# Design review: an antibody Fv against a DUF1905 protein

The starting design was an antibody Fv modelled against a DUF1905 domain-containing protein from Actinomycetes. All structures were computed, and every verdict on binding came from a prediction for the interface, not a measurement.

Target sequence: MSSQEFEFTAEVWQAPAGTWHFVALPEPVADEIADRHPRSGPGFGAVPVTVTVGGTTWSTSLFPDKARGTYVLPMKKPVLRAEGLEAGDRAGVRLRTGR

Starting design: VH: EVQLVESGGGLVQPGGSLRLSCAASGFTLSKSYMNWVRQAPGKGLEWVGEIESKTFRGTTHYAESVKGRFTISRDDSKNSLYLQMNSLKTEDTAVYYCARYGPDPYSDSGYNAGLDPWGQGTTVTVSS VL: DIVMTQTPLSLSVTPGQPASISCKSSQSLMNQFGINFLNWVLQKPGQSPQRLIYEASNRDSGVPDRFSGSGSGTDFTLKISRVEAEDVGVYYCMQSFGLPTFGQGTKLEIK

Here is the predicted structure of the unmutated complex.
Amino acid sequence: MSSQEFEFTAEVWQAPAGTWHFVALPEPVADEIADRHPRSGPGFGAVPVTVTVGGTTWSTSLFPDKARGTYVLPMKKPVLRAEGLEAGDRAGVRLRTGR
Amino acid sequence: EVQLVESGGGLVQPGGSLRLSCAASGFTLSKSYMNWVRQAPGKGLEWVGEIESKTFRGTTHYAESVKGRFTISRDDSKNSLYLQMNSLKTEDTAVYYCARYGPDPYSDSGYNAGLDPWGQGTTVTVSS
Amino acid sequence: DIVMTQTPLSLSVTPGQPASISCKSSQSLMNQFGINFLNWVLQKPGQSPQRLIYEASNRDSGVPDRFSGSGSGTDFTLKISRVEAEDVGVYYCMQSFGLPTFGQGTKLEIK
């Protein structure tokens, strides 16, 4: 499957019970990704991605999130530190699906 | 501000059908996972089923006790959720609630999990 | 399905005394990010259910601080430090790690 690239901005938020931070994918981006990565059941559907925020690029997965009704992208602590981001900030995100 | 209002409950005979409605206000229903939960007289809460957000194609899931008999749907233009109940049995007698699976209502950007809010419920009685 | 087991099923408490409710799941409710998908729900007499605690330990806004949730993985506890008359009702634990399931409920009464 060929890769696709997406670009968007989203607010960084922190999970209330943990130290992890996330961004939620905007509906147009999430909708197109969901079309190309159909799920076979509840709880499955992580989509491997390569992500760039500012000058930092890393690999992770998008996870379906019931509370937000969309995919969420985990934001690693090293990325947050390198880019000077914290909860409440808006991040410019480029992501690529596939290999 | 966020509200869910169920309607369509009533008396129906075993083997009959009934369609429940849940009108949502204060949020876009299709962006959320929506659930039906029921409570038989004097009993605990029982999850009935869910419909996923529009992003995930509105895929539905059901409790085993209702699978094949109940169908969840939504109408985005009316911001409404439905539960079509067919082949009703006396054990389906319950108060039926709709509930949103959604974020903490007191946090603008917080992540959380769980059913909130709940509607006021609509009563279904399946009896000869 | 994830089975949720509550104990006790009924609790009679003198006002001002503490109460504790246990909830155990048939599998871990903790995801890879350390988030526990366990909620506590209260249904007061004649009312719809309402969420009290989300993610095991976080109180919803407006919930008195005498309510506290704790636990992780498969074992969770709801504590009320000093029970008041307005606390009567049925308390349910609910998991949202998978397709939602509820415990059987714990009826709290004043006596």
């Amino acid at each position: 499957m060929s890769s696709q690239e997406f670009e968007f901005t989203a607010e960084v938020w922190q999970a209330p019970a943990g130290t992890w931070h996330f961004v939620a994918l905007p509906e147009p981006v999430a909708d197109e990704i969901a079309d190309r990565h159909p799920r076979s059941g509840p709880g499955f559907g992580a989509v491997p991605v390569t992500v760039t925020v500012g000058g930092t690029t890393w690999s992770t997965s998008l996870f379906p999130d019931k509370a937000r009704g969309t995919y969420v992208l985990p934001m690693k602590k090293p990325v947050l530190r390198a880019e000077g981001l914290e909860a409440g900030d808006r991040a410019g995100v480029r992501l690529r699906t596939g290999r | 501000e966020v509200q869910l209002v169920e309607s369509g409950g009533g008396l129906v005979q075993p083997g009959g059908s009934l369609r429940l409605s849940c009108a949502a206000s204060g949020f876009t229903l299709s962006k959320s996972y929506m659930n039906w939960v029921r409570q038989a007289p004097g009993k605990g809460l029982e999850w009935v089923g869910e419909i996923e957000s529009k992003t995930f194609r509105g895929t539905t899931h059901y409790a085993e006790s209702v699978k094949g008999r109940f169908t969840i749907s939504r109408d985005d233009s009316k911001n409404s959720l439905y539960l079509q109940m067919n082949s009703l049995k006396t054990e389906d007698t319950a108060v039926y609630y709709c509930a949103r699976y959604g974020p903490d209502p007191y946090s603008d950007s917080g992540y959380n999990a769980g059913l909130d809010p709940w509607g006021q419920g609509t009563t279904v009685t399946v009896s000869s | 399905d994830i089975v949720m087991t509550q104990t006790p099923l009924s609790l009679s408490v003198t006002p001002g005394q503490p109460a504790s409710i246990s909830c155990k799941s048939s599998q871990s409710l903790m995801n890879q990010f350390g988030i526990n998908f366990l909620n506590w729900v209260l249904q007061k007499p004649g009312q719809s259910p309402q969420r009290l605690i989300y993610e095991a330990s976080n109180r919803d806004s407006g919930v008195p601080d005498r309510f506290s949730g704790s636990g992780s993985g498969t074992d969770f506890t709801l504590k009320i430090s000093r029970v008041e008359a307005e606390d009567v009702g049925v308390y349910y634990c609910m998991q949202s790690f998978g397709l939602p399931t509820f415990g059987q409920g714990t009826k709290l009464e004043i006596k």

HC and LC mark the binder's heavy- and light-chain residues, and unprefixed residues belong to the target. Numbering is sequential along each chain.

The heavy chain surrounded the target's K66–G69 stretch with HC Y33, HC S53 and its CDR-H3 loop, while HC F56 lay against P64, G69, T70 and Y71. Salt bridges joined HC K31 to E27, HC E52 to R39 and HC R57 to D35. On the light chain, LC F33 sat in a hydrophobic patch formed by W20, F22, F63 and P74.

## 1. HC G102I

HC G102I was predicted to bind far worse than the starting design. The CDR-H3 glycine had only grazed A67, and the mutant could not be placed reliably. So slight a contact does not explain the loss, though the loop may need glycine's small size or backbone freedom.

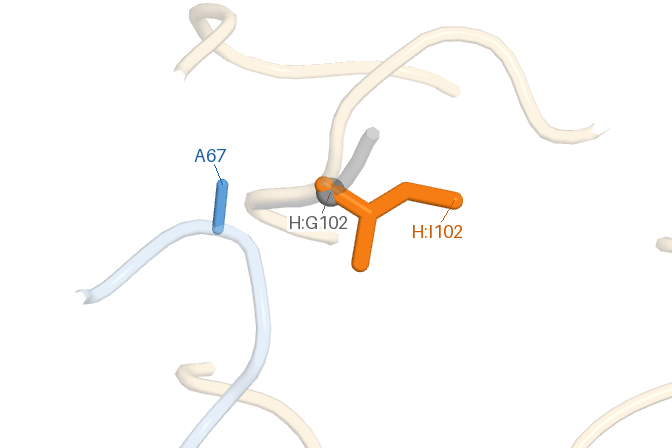
HC G102I beside A67, with the old side chain in gray, the new one in orange and the target in blue. Only one of the repeated predictions is pictured each time, with dashes for its possible hydrogen bonds; some don't hold up in repeat predictions, and the text doesn't count them.

## 2. HC S53Q/LC F33W

With HC S53Q/LC F33W, predicted affinity was far lower. HC S53 had hydrogen-bonded to the G69 backbone, and LC F33 had occupied the hydrophobic patch. No dependable pose emerged. Either larger side chain might have crowded its site, but their effects could not be separated.

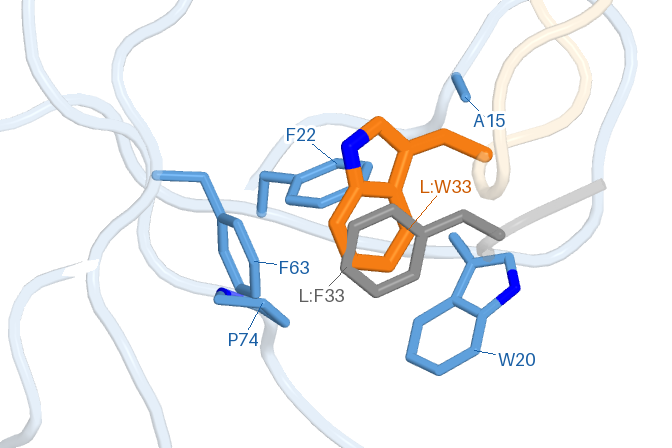
LC F33W among A15, W20, F22, F63 and P74.

## 3. HC Y101D

The HC Y101D mutant scored below the starting design. The CDR-H3 tyrosine had rested against K66 and A67, whereas the aspartate's placement was uncertain. An acid near lysine might seem attractive, but it probably could not replace the ring's broad packing surface.

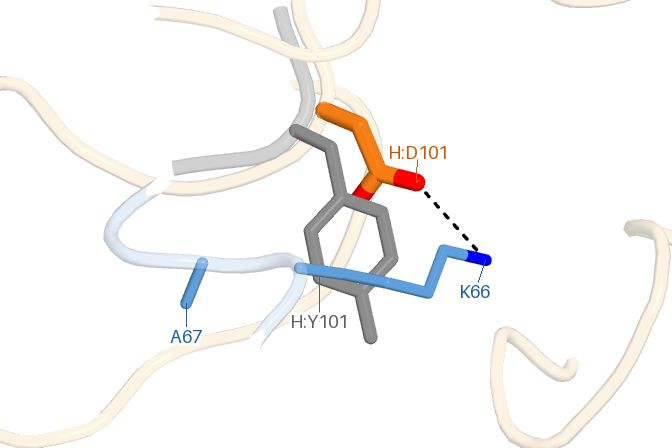
HC Y101D next to K66 and A67.

## 4. HC R57G/Y101E

The modelled interface deteriorated sharply with HC R57G/Y101E. Glycine removed the CDR-H2 side chain that had paired with D35, and an acid again replaced the ring against K66 and A67. The mutant had no trustworthy pose, and both losses may have contributed.

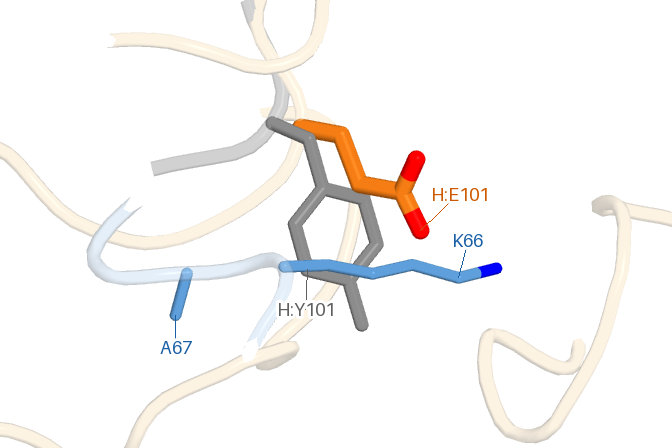
HC Y101E near K66 and A67, with the mutant laid onto the earlier design's pose.

## 5. HC F56Y

Predicted affinity fell steeply with HC F56Y. The CDR-H2 phenylalanine had fitted against the strand residues P64, G69, T70 and Y71, and the tyrosine version found no convincing placement. The site may lack room or a hydrogen-bond partner for the added hydroxyl.

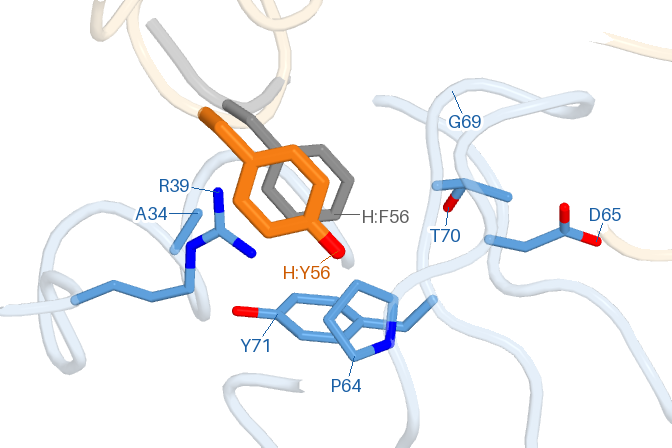
HC F56Y with nearby target residues, including P64, G69, T70 and Y71.

## 6. HC F56T/LC N58Y

HC F56T/LC N58Y scored far below the starting design. Threonine removed the ring lying against P64 and Y71, while tyrosine enlarged a CDR-L2 residue that had only brushed P16 and A17. Lost packing is a plausible cause, but the pose was uncertain and neither substitution was tested alone.

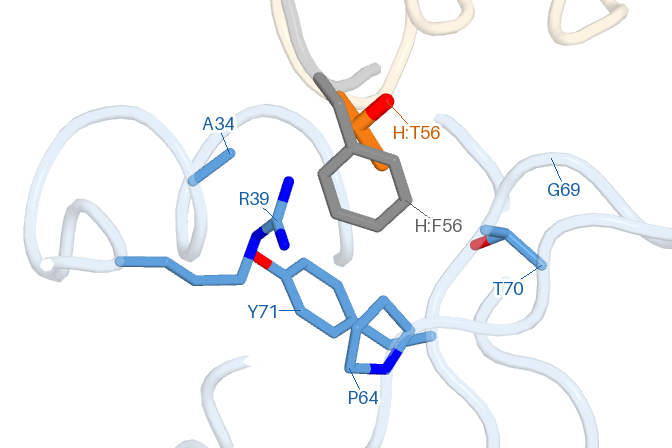
HC F56T facing A34, R39, P64, G69, T70 and Y71.

## 7. LC F33N

The LC F33N mutant was predicted to bind much worse, leaving the starting design as the running best. The CDR-L1 ring had contacted W20, F22, F63 and P74, and no reliable pose remained without it. A small polar amide probably suited this nonpolar surface poorly.

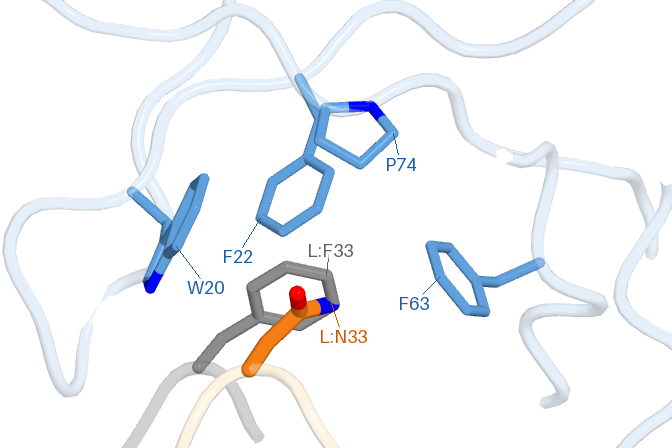
LC F33N amid W20, F22, F63 and P74.

## 8. HC P103L

HC P103L improved the modelled interface and became the running best. Proline had packed against A67, and leucine reached R68 as well. Elsewhere, HC Y111 gained contact with F22, and LC S96 gained a backbone hydrogen bond to K66. Leucine's longer reach and freer backbone may have let CDR-H3 settle more closely around the target loop.

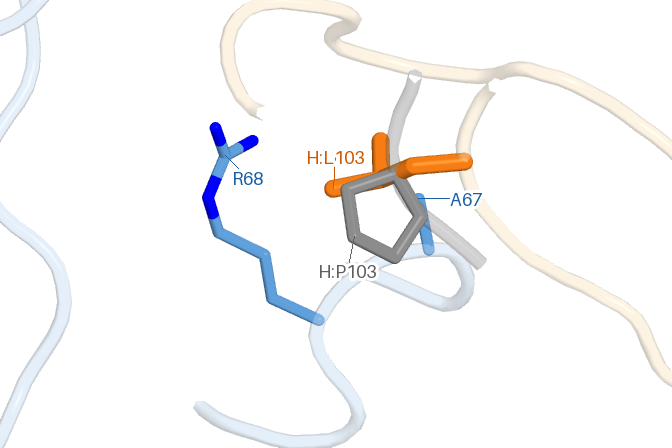
HC P103L alongside A67 and R68.

## 9. HC Y33F/F56Y

Adding HC Y33F/F56Y left predicted affinity far lower than that of the running best. There, HC Y33 had touched K66 and G69 and hydrogen-bonded to R39, which phenylalanine's side chain cannot do. The mutant's pose was unresolved. HC F56Y had already been very costly alone, so the effect of HC Y33F remained unknown.

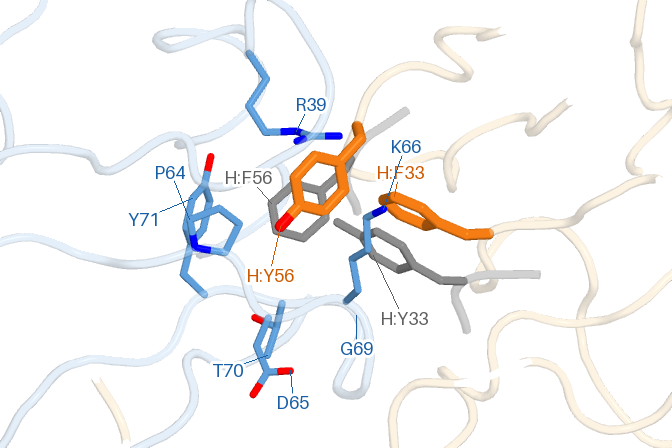
HC Y33F/F56Y with target residues including R39, P64, K66, G69 and Y71.

## 10. HC G110W

HC G110W scored about level with the running best and was not kept. In that design, the glycine had only skimmed P16, A67 and R68. Tryptophan added packing against W13 and a backbone hydrogen bond to R68, but HC D108 lost its own backbone bond to R68. The gains and the loss may have cancelled.

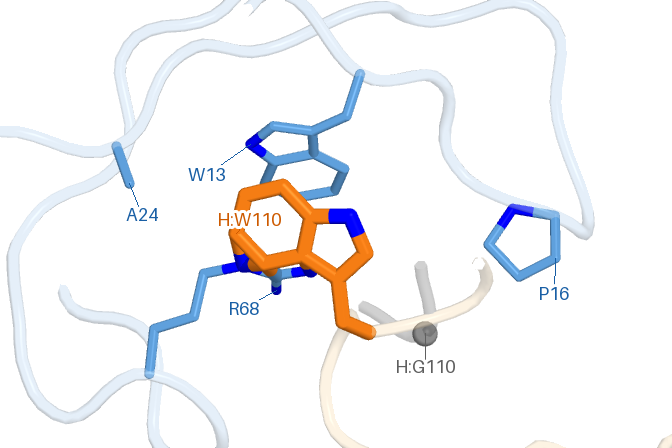
HC G110W near W13, P16, A24 and R68.

## 11. LC Q32P/F33N

With LC Q32P/F33N, the modelled interface deteriorated severely. LC Q32 had leaned on F63, beside LC F33 in the hydrophobic patch, and the mutant could not be positioned with confidence. Given the earlier LC F33N result, losing the ring may have been enough, whatever proline did to the loop.

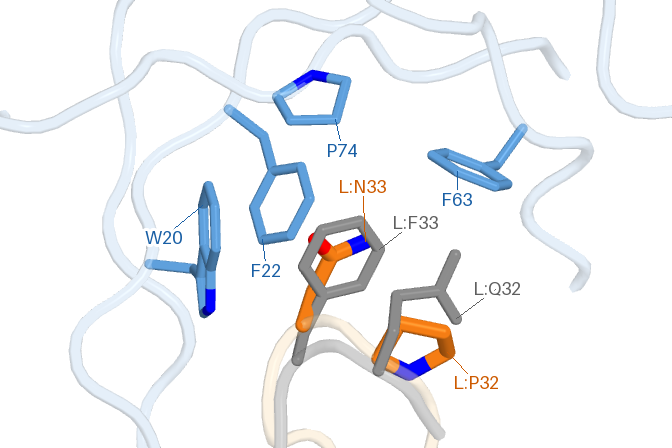
LC Q32P/F33N opposite W20, F22, F63 and P74.

## 12. HC Y111F

Predicted affinity was essentially unchanged by HC Y111F, which was not carried forward. The CDR-H3 tyrosine had lain against F22 and D65. Phenylalanine kept both contacts and added W13 and V72, suggesting that the hydroxyl was dispensable and the extra packing brought little net benefit.

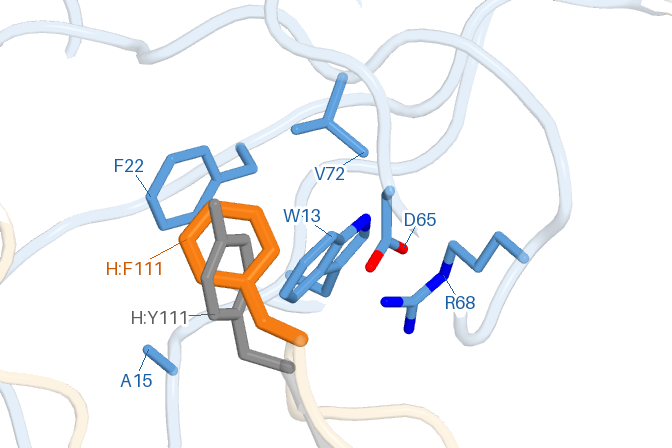
HC Y111F among W13, A15, F22, D65, R68 and V72.

## 13. HC K31R/S53N

HC K31R/S53N was predicted to bind better, and both substitutions joined HC P103L in the running best. HC K31, in CDR-H1, had by then retained only marginal contact with E27, R68 and G69, and arginine restored the E27 salt bridge. Asparagine preserved serine's packing and hydrogen bond at G69.

HC E50 also gained a salt bridge with K66, while HC Y33 and HC F56 lost their packing against G69 and HC D108 lost its backbone bond to R68. Better charge pairing may have outweighed those losses, but neither substitution could be credited alone.

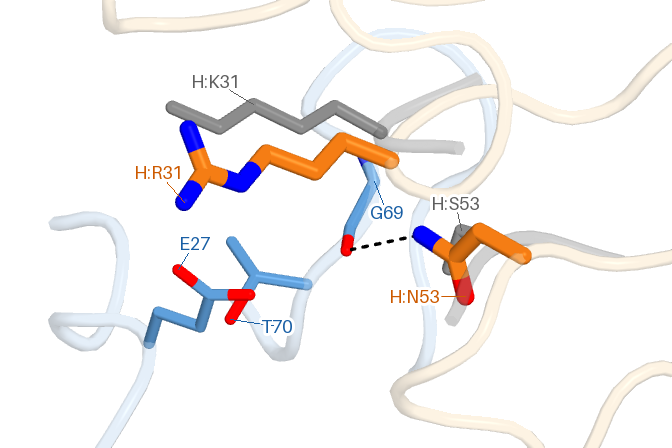
HC K31R/S53N beside E27, G69 and T70.

## 14. HC R57K

The HC R57K mutant scored above the running best and replaced it. Arginine, though paired with D35 at the start, had been only lightly touching D35 and P38 in the preceding model. Lysine formed the D35 salt bridge and packed against the helix at A34 and D35, although HC Y33 lost its hydrogen bond to R39. The shorter cation apparently fitted this helix better.

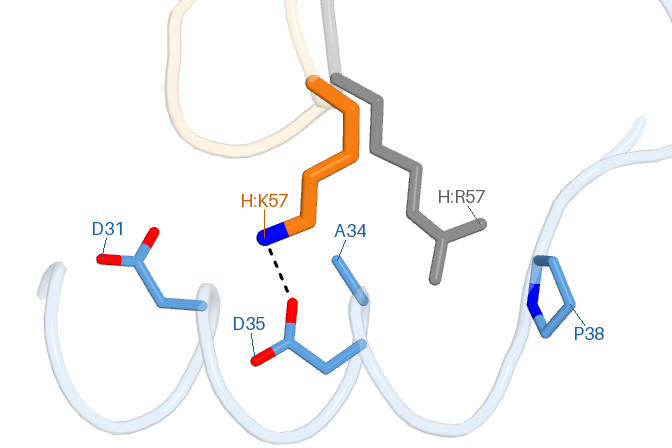
HC R57K next to D31, A34, D35 and P38.

## 15. LC F33R

LC F33R gave far lower predicted affinity and was dropped. Arginine still lay against W20, F22 and F63 but lost P74, and HC K57 lost its packing against A34. Arginine can stack on aromatic rings, yet burying its charge in this patch probably cost more than such stacking returned.

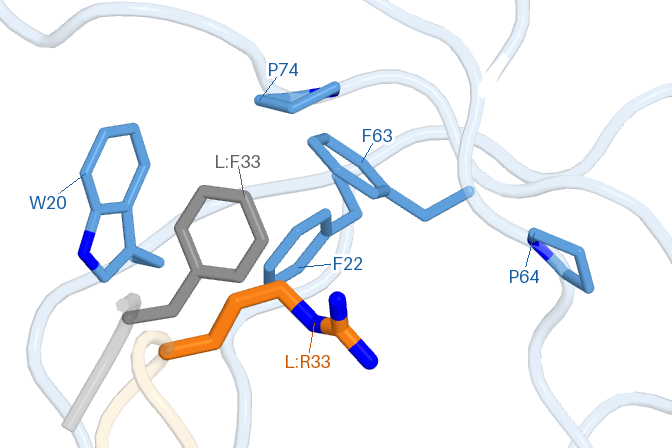
LC F33R with W20, F22, F63, P64 and P74.

## The final design and what the target favors

The overall best design carried HC K31R/S53N/R57K/P103L with an unchanged light chain. It was predicted to bind far better than the start, with moderate confidence in its modelled interface.

Final design: VH: EVQLVESGGGLVQPGGSLRLSCAASGFTLSRSYMNWVRQAPGKGLEWVGEIENKTFKGTTHYAESVKGRFTISRDDSKNSLYLQMNSLKTEDTAVYYCARYGLDPYSDSGYNAGLDPWGQGTTVTVSS VL: DIVMTQTPLSLSVTPGQPASISCKSSQSLMNQFGINFLNWVLQKPGQSPQRLIYEASNRDSGVPDRFSGSGSGTDFTLKISRVEAEDVGVYYCMQSFGLPTFGQGTKLEIK

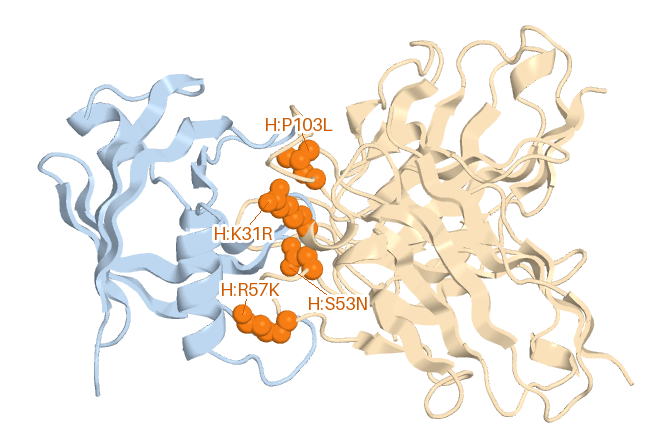
The final complex, with the target in pale blue, the binder in pale orange and the side chains that differ from the start as orange spheres.

The predictions favored two phenylalanine anchors: LC F33 against W20, F22, F63 and P74, and HC F56 against P64, T70 and Y71. Polar or charged replacements at the first, and even an added hydroxyl at the second, were heavily penalized. LC F33W and HC F56T also fared badly, though each was tested only in a pair.

Along the K66–R68 loop, the models preferred the ring of HC Y101 to an acid, HC G102 to a bulky isoleucine, and HC L103 to proline. HC G110 accepted tryptophan and HC Y111 accepted phenylalanine, without predicted gain.

Around these packing contacts, the best model paired complementary charges: HC R31 with E27, HC K57 with D35, HC E50 with K66 and HC E52 with R39. A compact polar residue, HC N53, held the G69 backbone. Overall, the predictions favored preserving the aromatic anchors while adjusting the reach of the side chains around them.